The target was the NusA-like transcription termination signal-binding factor from unclassified Archaea, possibly a single domain of it.

Target sequence: MTNVRIKLDTQTIQNLALFEKVTKASVKDCIEKDDEIIFIIDKKDFGKAIGRNGSNVKKMEQKLRKKVTLLKFDSNPEKFAENLLKPVPVKKASIENNDENQKILNIVIKSSQRAFPSKKVKKTKTLLKKYFPEIQEVIIRV

Starting nanobody, numbered sequentially along the chain: QVQLVESGGGLVQAGGSLRLSCAASGSEGLFENAGWYRQAPGKQRELVAAIDFQNESAYADSVKGRFTLSRDNAKNTVYLQMNSLKPEDTAVYYCNVEGEDSYWGQGTQVTVSS

The predicted pose of the binder on its target:
Amino acid sequence: MTNVRIKLDTQTIQNLALFEKVTKASVKDCIEKDDEIIFIIDKKDFGKAIGRNGSNVKKMEQKLRKKVTLLKFDSNPEKFAENLLKPVPVKKASIENNDENQKILNIVIKSSQRAFPSKKVKKTKTLLKKYFPEIQEVIIRV
Amino acid sequence: QVQLVESGGGLVQAGGSLRLSCAASGSEGLFENAGWYRQAPGKQRELVAAIDFQNESAYADSVKGRFTLSRDNAKNTVYLQMNSLKPEDTAVYYCNVEGEDSYWGQGTQVTVSS
């Protein structure tokens, strides 16, 4: 049996270390994109990560010269989905098994199509599958 | 620890405008999310508008184009500008601020008459 550890690249390690140094918040992960860096923050430290009046976010953006996005992690995938979709409120979230005994996360939001950006849906599904690989599919409906 | 002071409600004729304010004291990084909810008699409390600390916002369909949410981080204050008011906008409006905990204002009455 082989234990496979996913190596973090050097830039990711540096971003994580800088974030923890600046904010003193526990960070779970960092995802770098062309136009932003996303930090996944332990829920207990989310306020500390933001800082007074967003000061820590501004410091990080200055140091990284990129937009910084903070997302609040929760070990409950239903709660994590709620956090990722904010400020759009979630009406209902539930996990069900399909006929093939695969877990499906069903999310009903309280929003119109105009208030429900497709990029946010895609980001939410991607992050849920990343941190909860046991979930086969994420369905987001109105 | 956190106190919310709501203002700006009242009685207004249909087509009129009101501006609601919600000032938060006890200011330690309170603004993960902030916004306004409303509750009409016999109905459930519903989202009107919300904004996160990164200025992403959401509006109820019934108020889009008429209501504008803004925030002043230096004053720890959230504003709701309500234009083109309709009788169906009549409700108690509640400020909500979320951080480590969720805090609610006591509510301010908005009444829109014909």

All structures and binding changes described here were predicted by computation, and none was observed experimentally.

## Mutant 1: positions 32, 52 and 59

The combination of E32->V in CDR1 with D52->E and Y59->I in CDR2 was strongly disfavored by the calculation, relative to the starting design as the first reference. Binder E32 had rested against target F46 and formed a salt bridge with K72, which valine cannot do. D52 had only grazed target K86 and P87, and Y59 had no lasting contact. The mutant could not be placed reliably on the target. The lost charge was a plausible cause, but the three substitutions could not be separated.

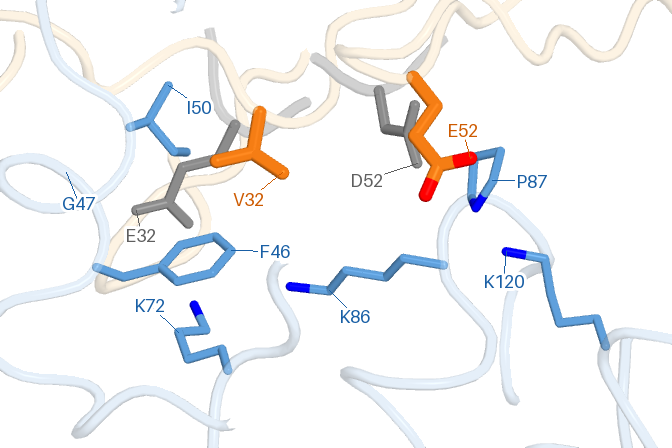
E32->V and D52->E near target F46, K72, K86 and P87, with old side chains in gray, new ones in orange and target residues in blue. Dashes in these pictures mark polar contacts in a single prediction; the discussion ignores those that don't recur across predictions.

## Mutant 2: position 53

With F53->I in CDR2, the modelled interaction got weaker. The phenylalanine had lain against a hydrophobic patch formed by target F46, I50 and L70, and with isoleucine no dependable binding arrangement emerged. Isoleucine is also nonpolar, but probably lacked the reach and flat face needed to cover this patch.

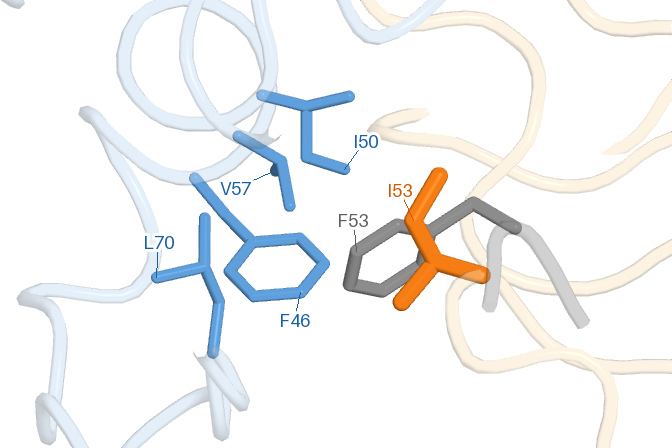
F53->I beside target F46, I50, V57 and L70.

## Mutant 3: position 53

F53->V was expected to reduce affinity. Valine offered still less surface to target F46, I50 and L70, and the position of the nanobody was again uncertain. Together, the two mutants suggested that hydrophobicity alone was insufficient here, and that the size or shape of the ring mattered.

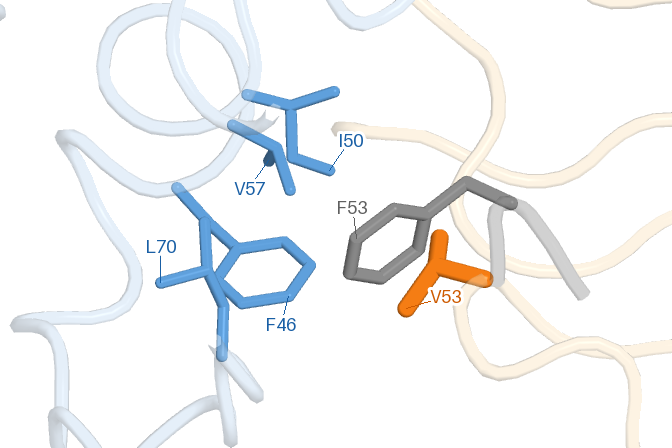
F53->V with target F46, I50, V57 and L70.

## Mutant 4: position 32

The single substitution E32->N made the modelled interaction much weaker, and no trustworthy complex was obtained. Asparagine is polar, but it is neutral and shorter than glutamate, so it could not reproduce the salt bridge to target K72 and may have reached F46 less well. As with the valine in mutant 1, the result pointed to a need for glutamate's charge, its length or both.

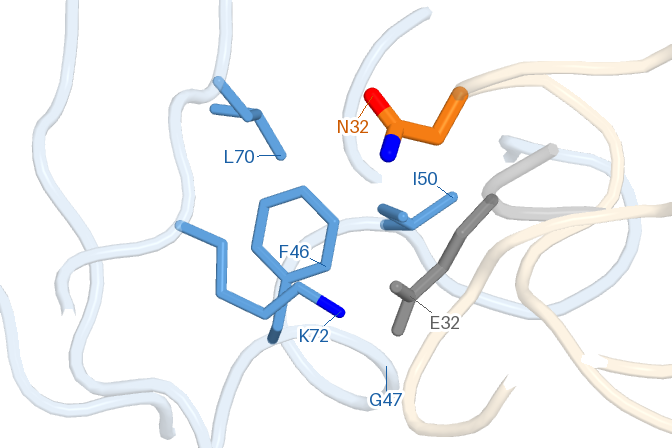
E32->N near target F46, G47, I50, L70 and K72.

## Mutant 5: position 52

D52->T in CDR2 was favored by the calculation, and this mutant became the reference. Where aspartate had only brushed target K86 and P87, threonine sat against both. Its methyl group probably suited the proline ring and the aliphatic part of the lysine better than a carboxylate did. A nearby lysine was therefore not reason enough to keep an acid.

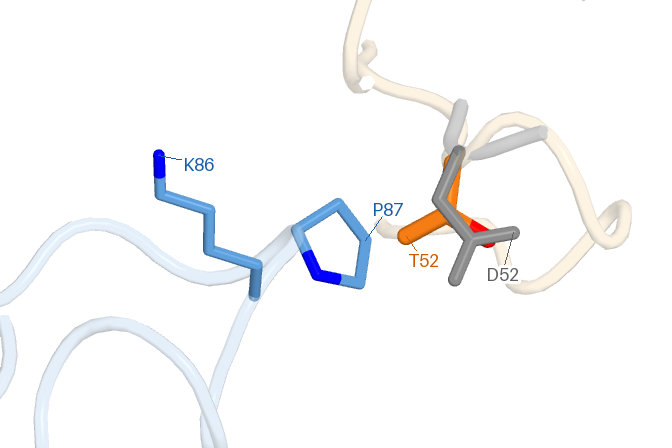
D52->T next to target K86 and P87.

## Mutant 6: positions 30, 31 and 102

Combining L30->G and F31->V in CDR1 with S102->D in CDR3 was expected to reduce affinity. Binder L30 had leaned on target I50, and glycine gave up that contact. Positions 31 and 102 made no consistent contact before or after. The nanobody shifted on the target and its F53 reached target V57, but this evidently did not compensate. No single substitution could be blamed.

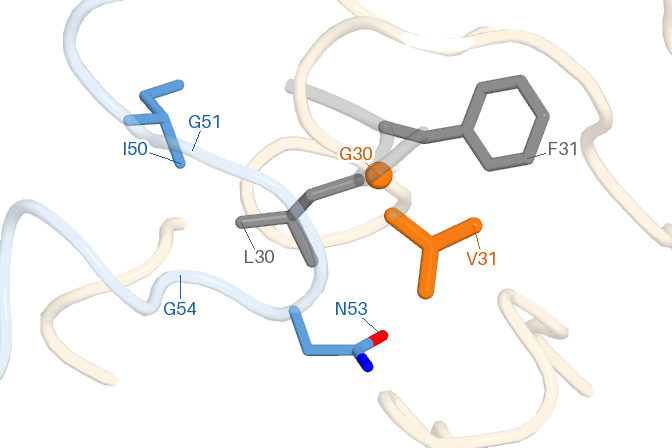
L30->G and F31->V near target I50, G51, N53 and G54.

## Mutant 7: position 50

A50->S in CDR2 left predicted affinity essentially unchanged and was not kept. Alanine had been in marginal contact with target P87, whereas the serine donated a hydrogen bond to its backbone. Binder E32 also settled against target K72, and binder E56 against P87. The new bond may only have repaid the cost of taking a hydroxyl out of water.

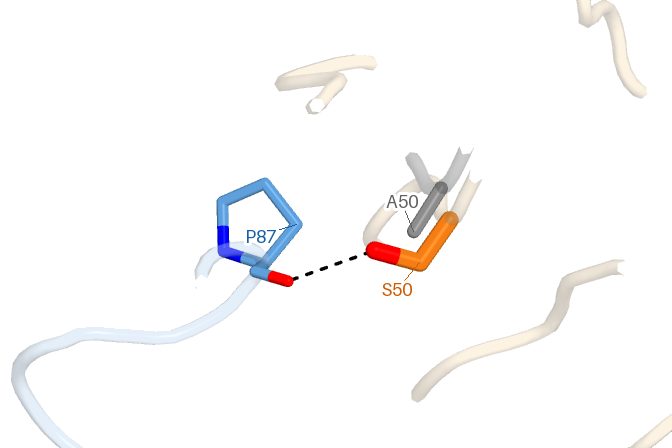
A50->S beside target P87.

## Mutant 8: position 54

The calculation strongly disfavored Q54->R in CDR2. In the reference, the glutamine had hydrogen-bonded to the backbone of target V68 and L70, along a strand. The arginine mutant had no well-defined placement. A glutamine amide can both donate and accept hydrogen bonds, while the longer, charged arginine side chain only donates, so it probably could not match this stretch of backbone.

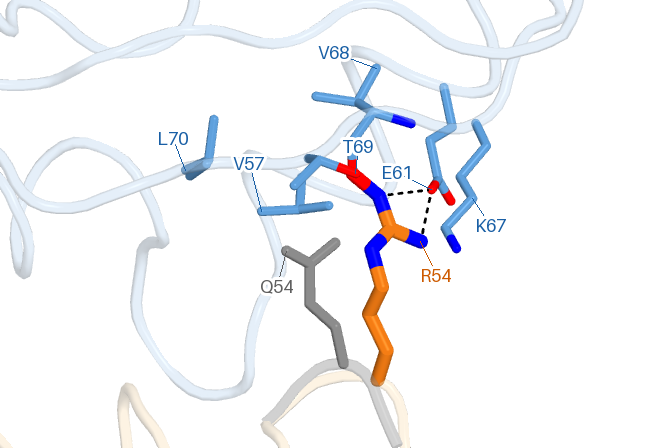
Q54->R among target V57, E61, K67, V68, T69 and L70.

## Mutant 9: positions 29, 30 and 31

The modelled interaction got stronger with G29->P, L30->G and F31->V together in CDR1, and all three passed into the new reference. Binder G29 had made no regular contact, but P29 formed a main-chain hydrogen bond with the backbone of target R52. G30 lay loosely by target G47, I50 and G51, replacing leucine's firmer contact with I50, and V31 came into light contact with I50. Binder F53 gained target V57, while T52 lost target K86 and Q54 lost its bond to V68.

Mutant 6 had shared L30->G and F31->V, so their effect seemed to depend on context. A rigid proline followed by a flexible glycine may have shaped the loop to approach the target backbone. The proline was never tested alone, however, and mutant 6 had also carried S102->D.

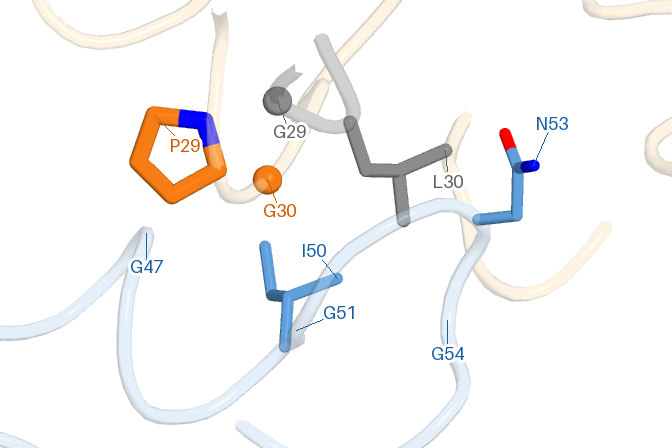
G29->P and L30->G near target G47, I50, G51, N53 and G54.

## Mutant 10: position 51

The calculation was indifferent to I51->L in CDR2, and isoleucine stayed. Both isomers made only glancing contact with target P87, so the change in branching probably altered little that the target could sense.

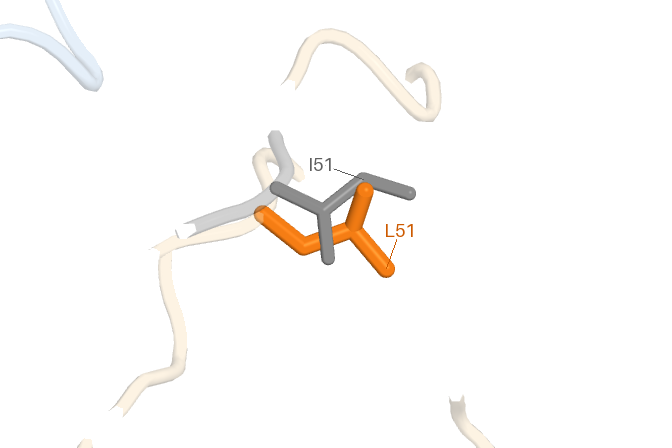
I51->L, with no target residue close enough to be drawn.

## Mutant 11: position 33

N33->R in CDR1 was expected to reduce affinity sharply. Asparagine had only skimmed target K86 and P87 in the reference, yet the arginine mutant yielded no credible complex. Crowding by the long side chain, or repulsion from K86, could have been responsible. A lightly engaged position was thus not necessarily a tolerant one.

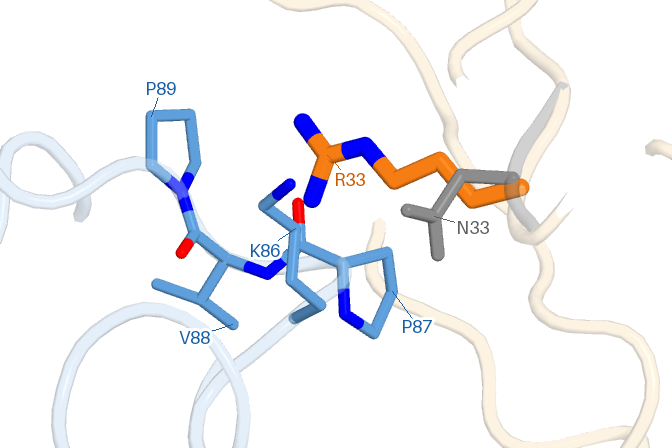
N33->R, laid onto the earlier design's pose, with target K86, P87, V88 and P89.

## Mutant 12: position 33

N33->Q was expected to enhance affinity, and the mutant took over as the reference. Glutamine made firm contact with target P87, which asparagine had merely grazed, and binder G30 gained a hydrogen bond between its backbone and that of target G47. The extra methylene apparently closed a small gap without bringing arginine's bulk or charge.

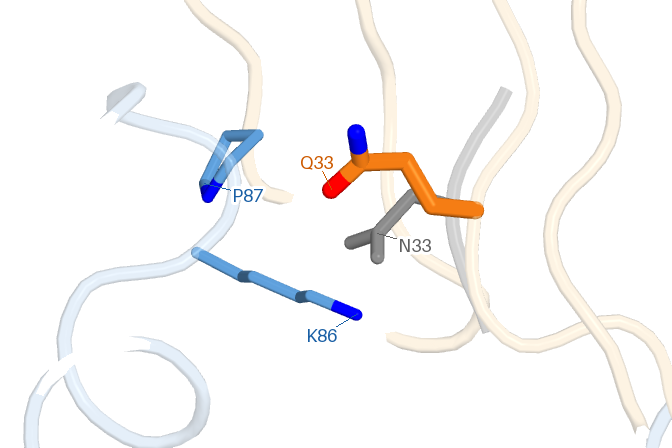
N33->Q next to target K86 and P87.

## Mutant 13: positions 28, 57 and 100

Together, E28->I in CDR1, S57->I in CDR2 and E100->K in CDR3 made no appreciable difference to the modelled interaction and were set aside. Binder positions 28 and 100 remained unengaged, and I57 was as peripheral to target P87 as serine had been. Binder N73 gained contact with target N53, while the G30 bond to target G47 disappeared. The added hydrophobic surface apparently found little to cover.

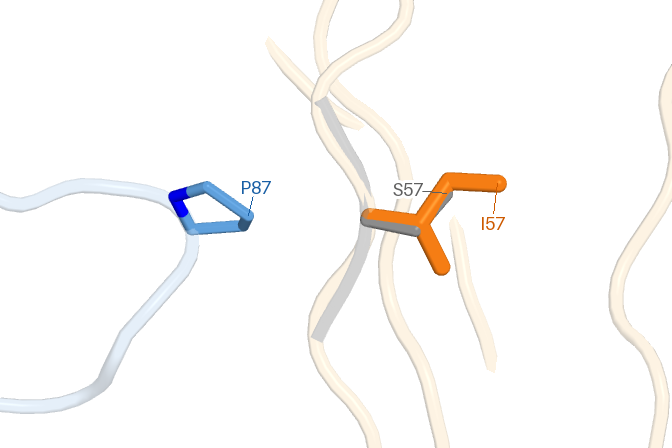
S57->I near target P87.

## Mutant 14: position 99

G99->A in CDR3 was neither favored nor disfavored by the calculation, so the reference stood. Neither residue engaged the target. Binder N73 again met target N53 and the G30 bond was again lost. Since unrelated substitutions produced the same exchange, it may have reflected small variations in the modelled fit.

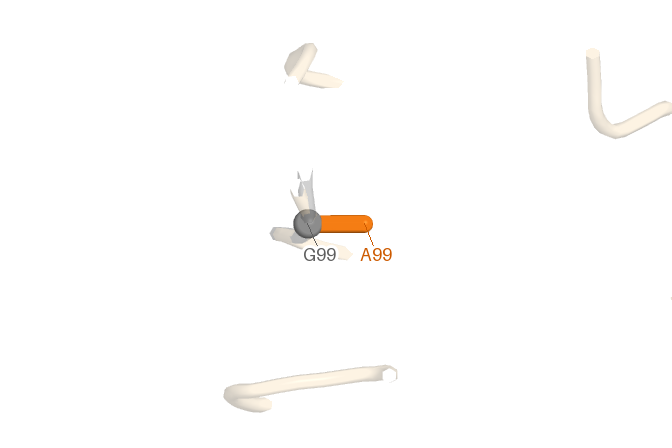
G99->A, with no target residue near enough to be shown.

## Mutant 15: positions 28, 99 and 102

Predicted affinity held steady with E28->I, G99->A and S102->D, and none was carried forward. All three positions stayed out of regular contact. The same exchange involving binder N73 and G30 recurred, and binder E98 formed a salt bridge with target K86, without a net benefit. S102->D was tolerated in this setting, which made it a less likely sole cause of the loss in mutant 6.

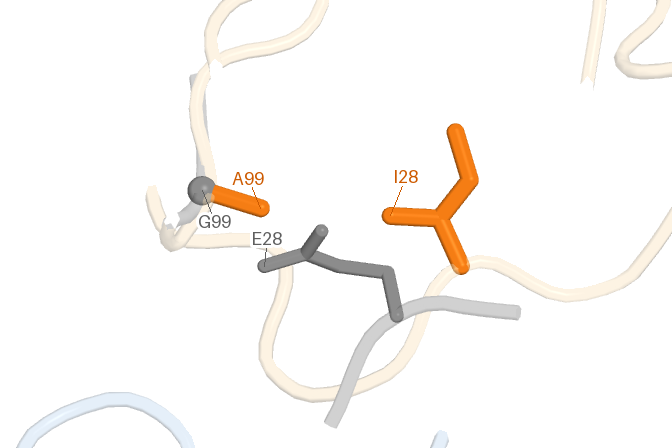
E28->I and G99->A, with no target residue within drawing range.

## The resulting design and the target's preferences

Mutant 12 was the best design overall, carrying G29->P, L30->G, F31->V, N33->Q and D52->T. Its modelled interaction was much stronger than that of the starting nanobody, and its interface was predicted with confidence.

Final sequence: QVQLVESGGGLVQAGGSLRLSCAASGSEPGVEQAGWYRQAPGKQRELVAAITFQNESAYADSVKGRFTLSRDNAKNTVYLQMNSLKPEDTAVYYCNVEGEDSYWGQGTQVTVSS

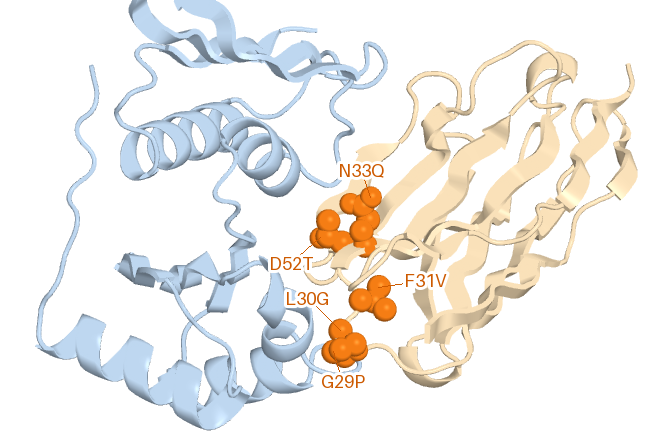
The final complex, with the target in pale blue, the binder in pale orange and side chains that differ from the start as orange spheres.

The predictions favored an interface carried mainly by CDR1 and CDR2. Three binder residues were worth preserving: aromatic F53 over target F46, I50, V57 and L70; acidic E32, paired with target K72 and K86; and the Q54 amide, bonded to the backbone of target L70. Around target P87, the calculation preferred neutral side chains of moderate size, Q33 and T52. It also favored P29, G30 and V31 as a unit, with backbone bonds from the first two to target R52 and G47.

Binder E56 formed a salt bridge with target K120, and binder L47, A58, Y59 and D61 extended the interface over target P87 to P89, S112 and Q113, though none was tested individually. The predictions argued against smaller aliphatic residues at binder position 53, removing the acid at 32, and arginine at 33 or 54. The substitutions tried at 28, 50, 51, 57 and in CDR3 offered no predicted gain.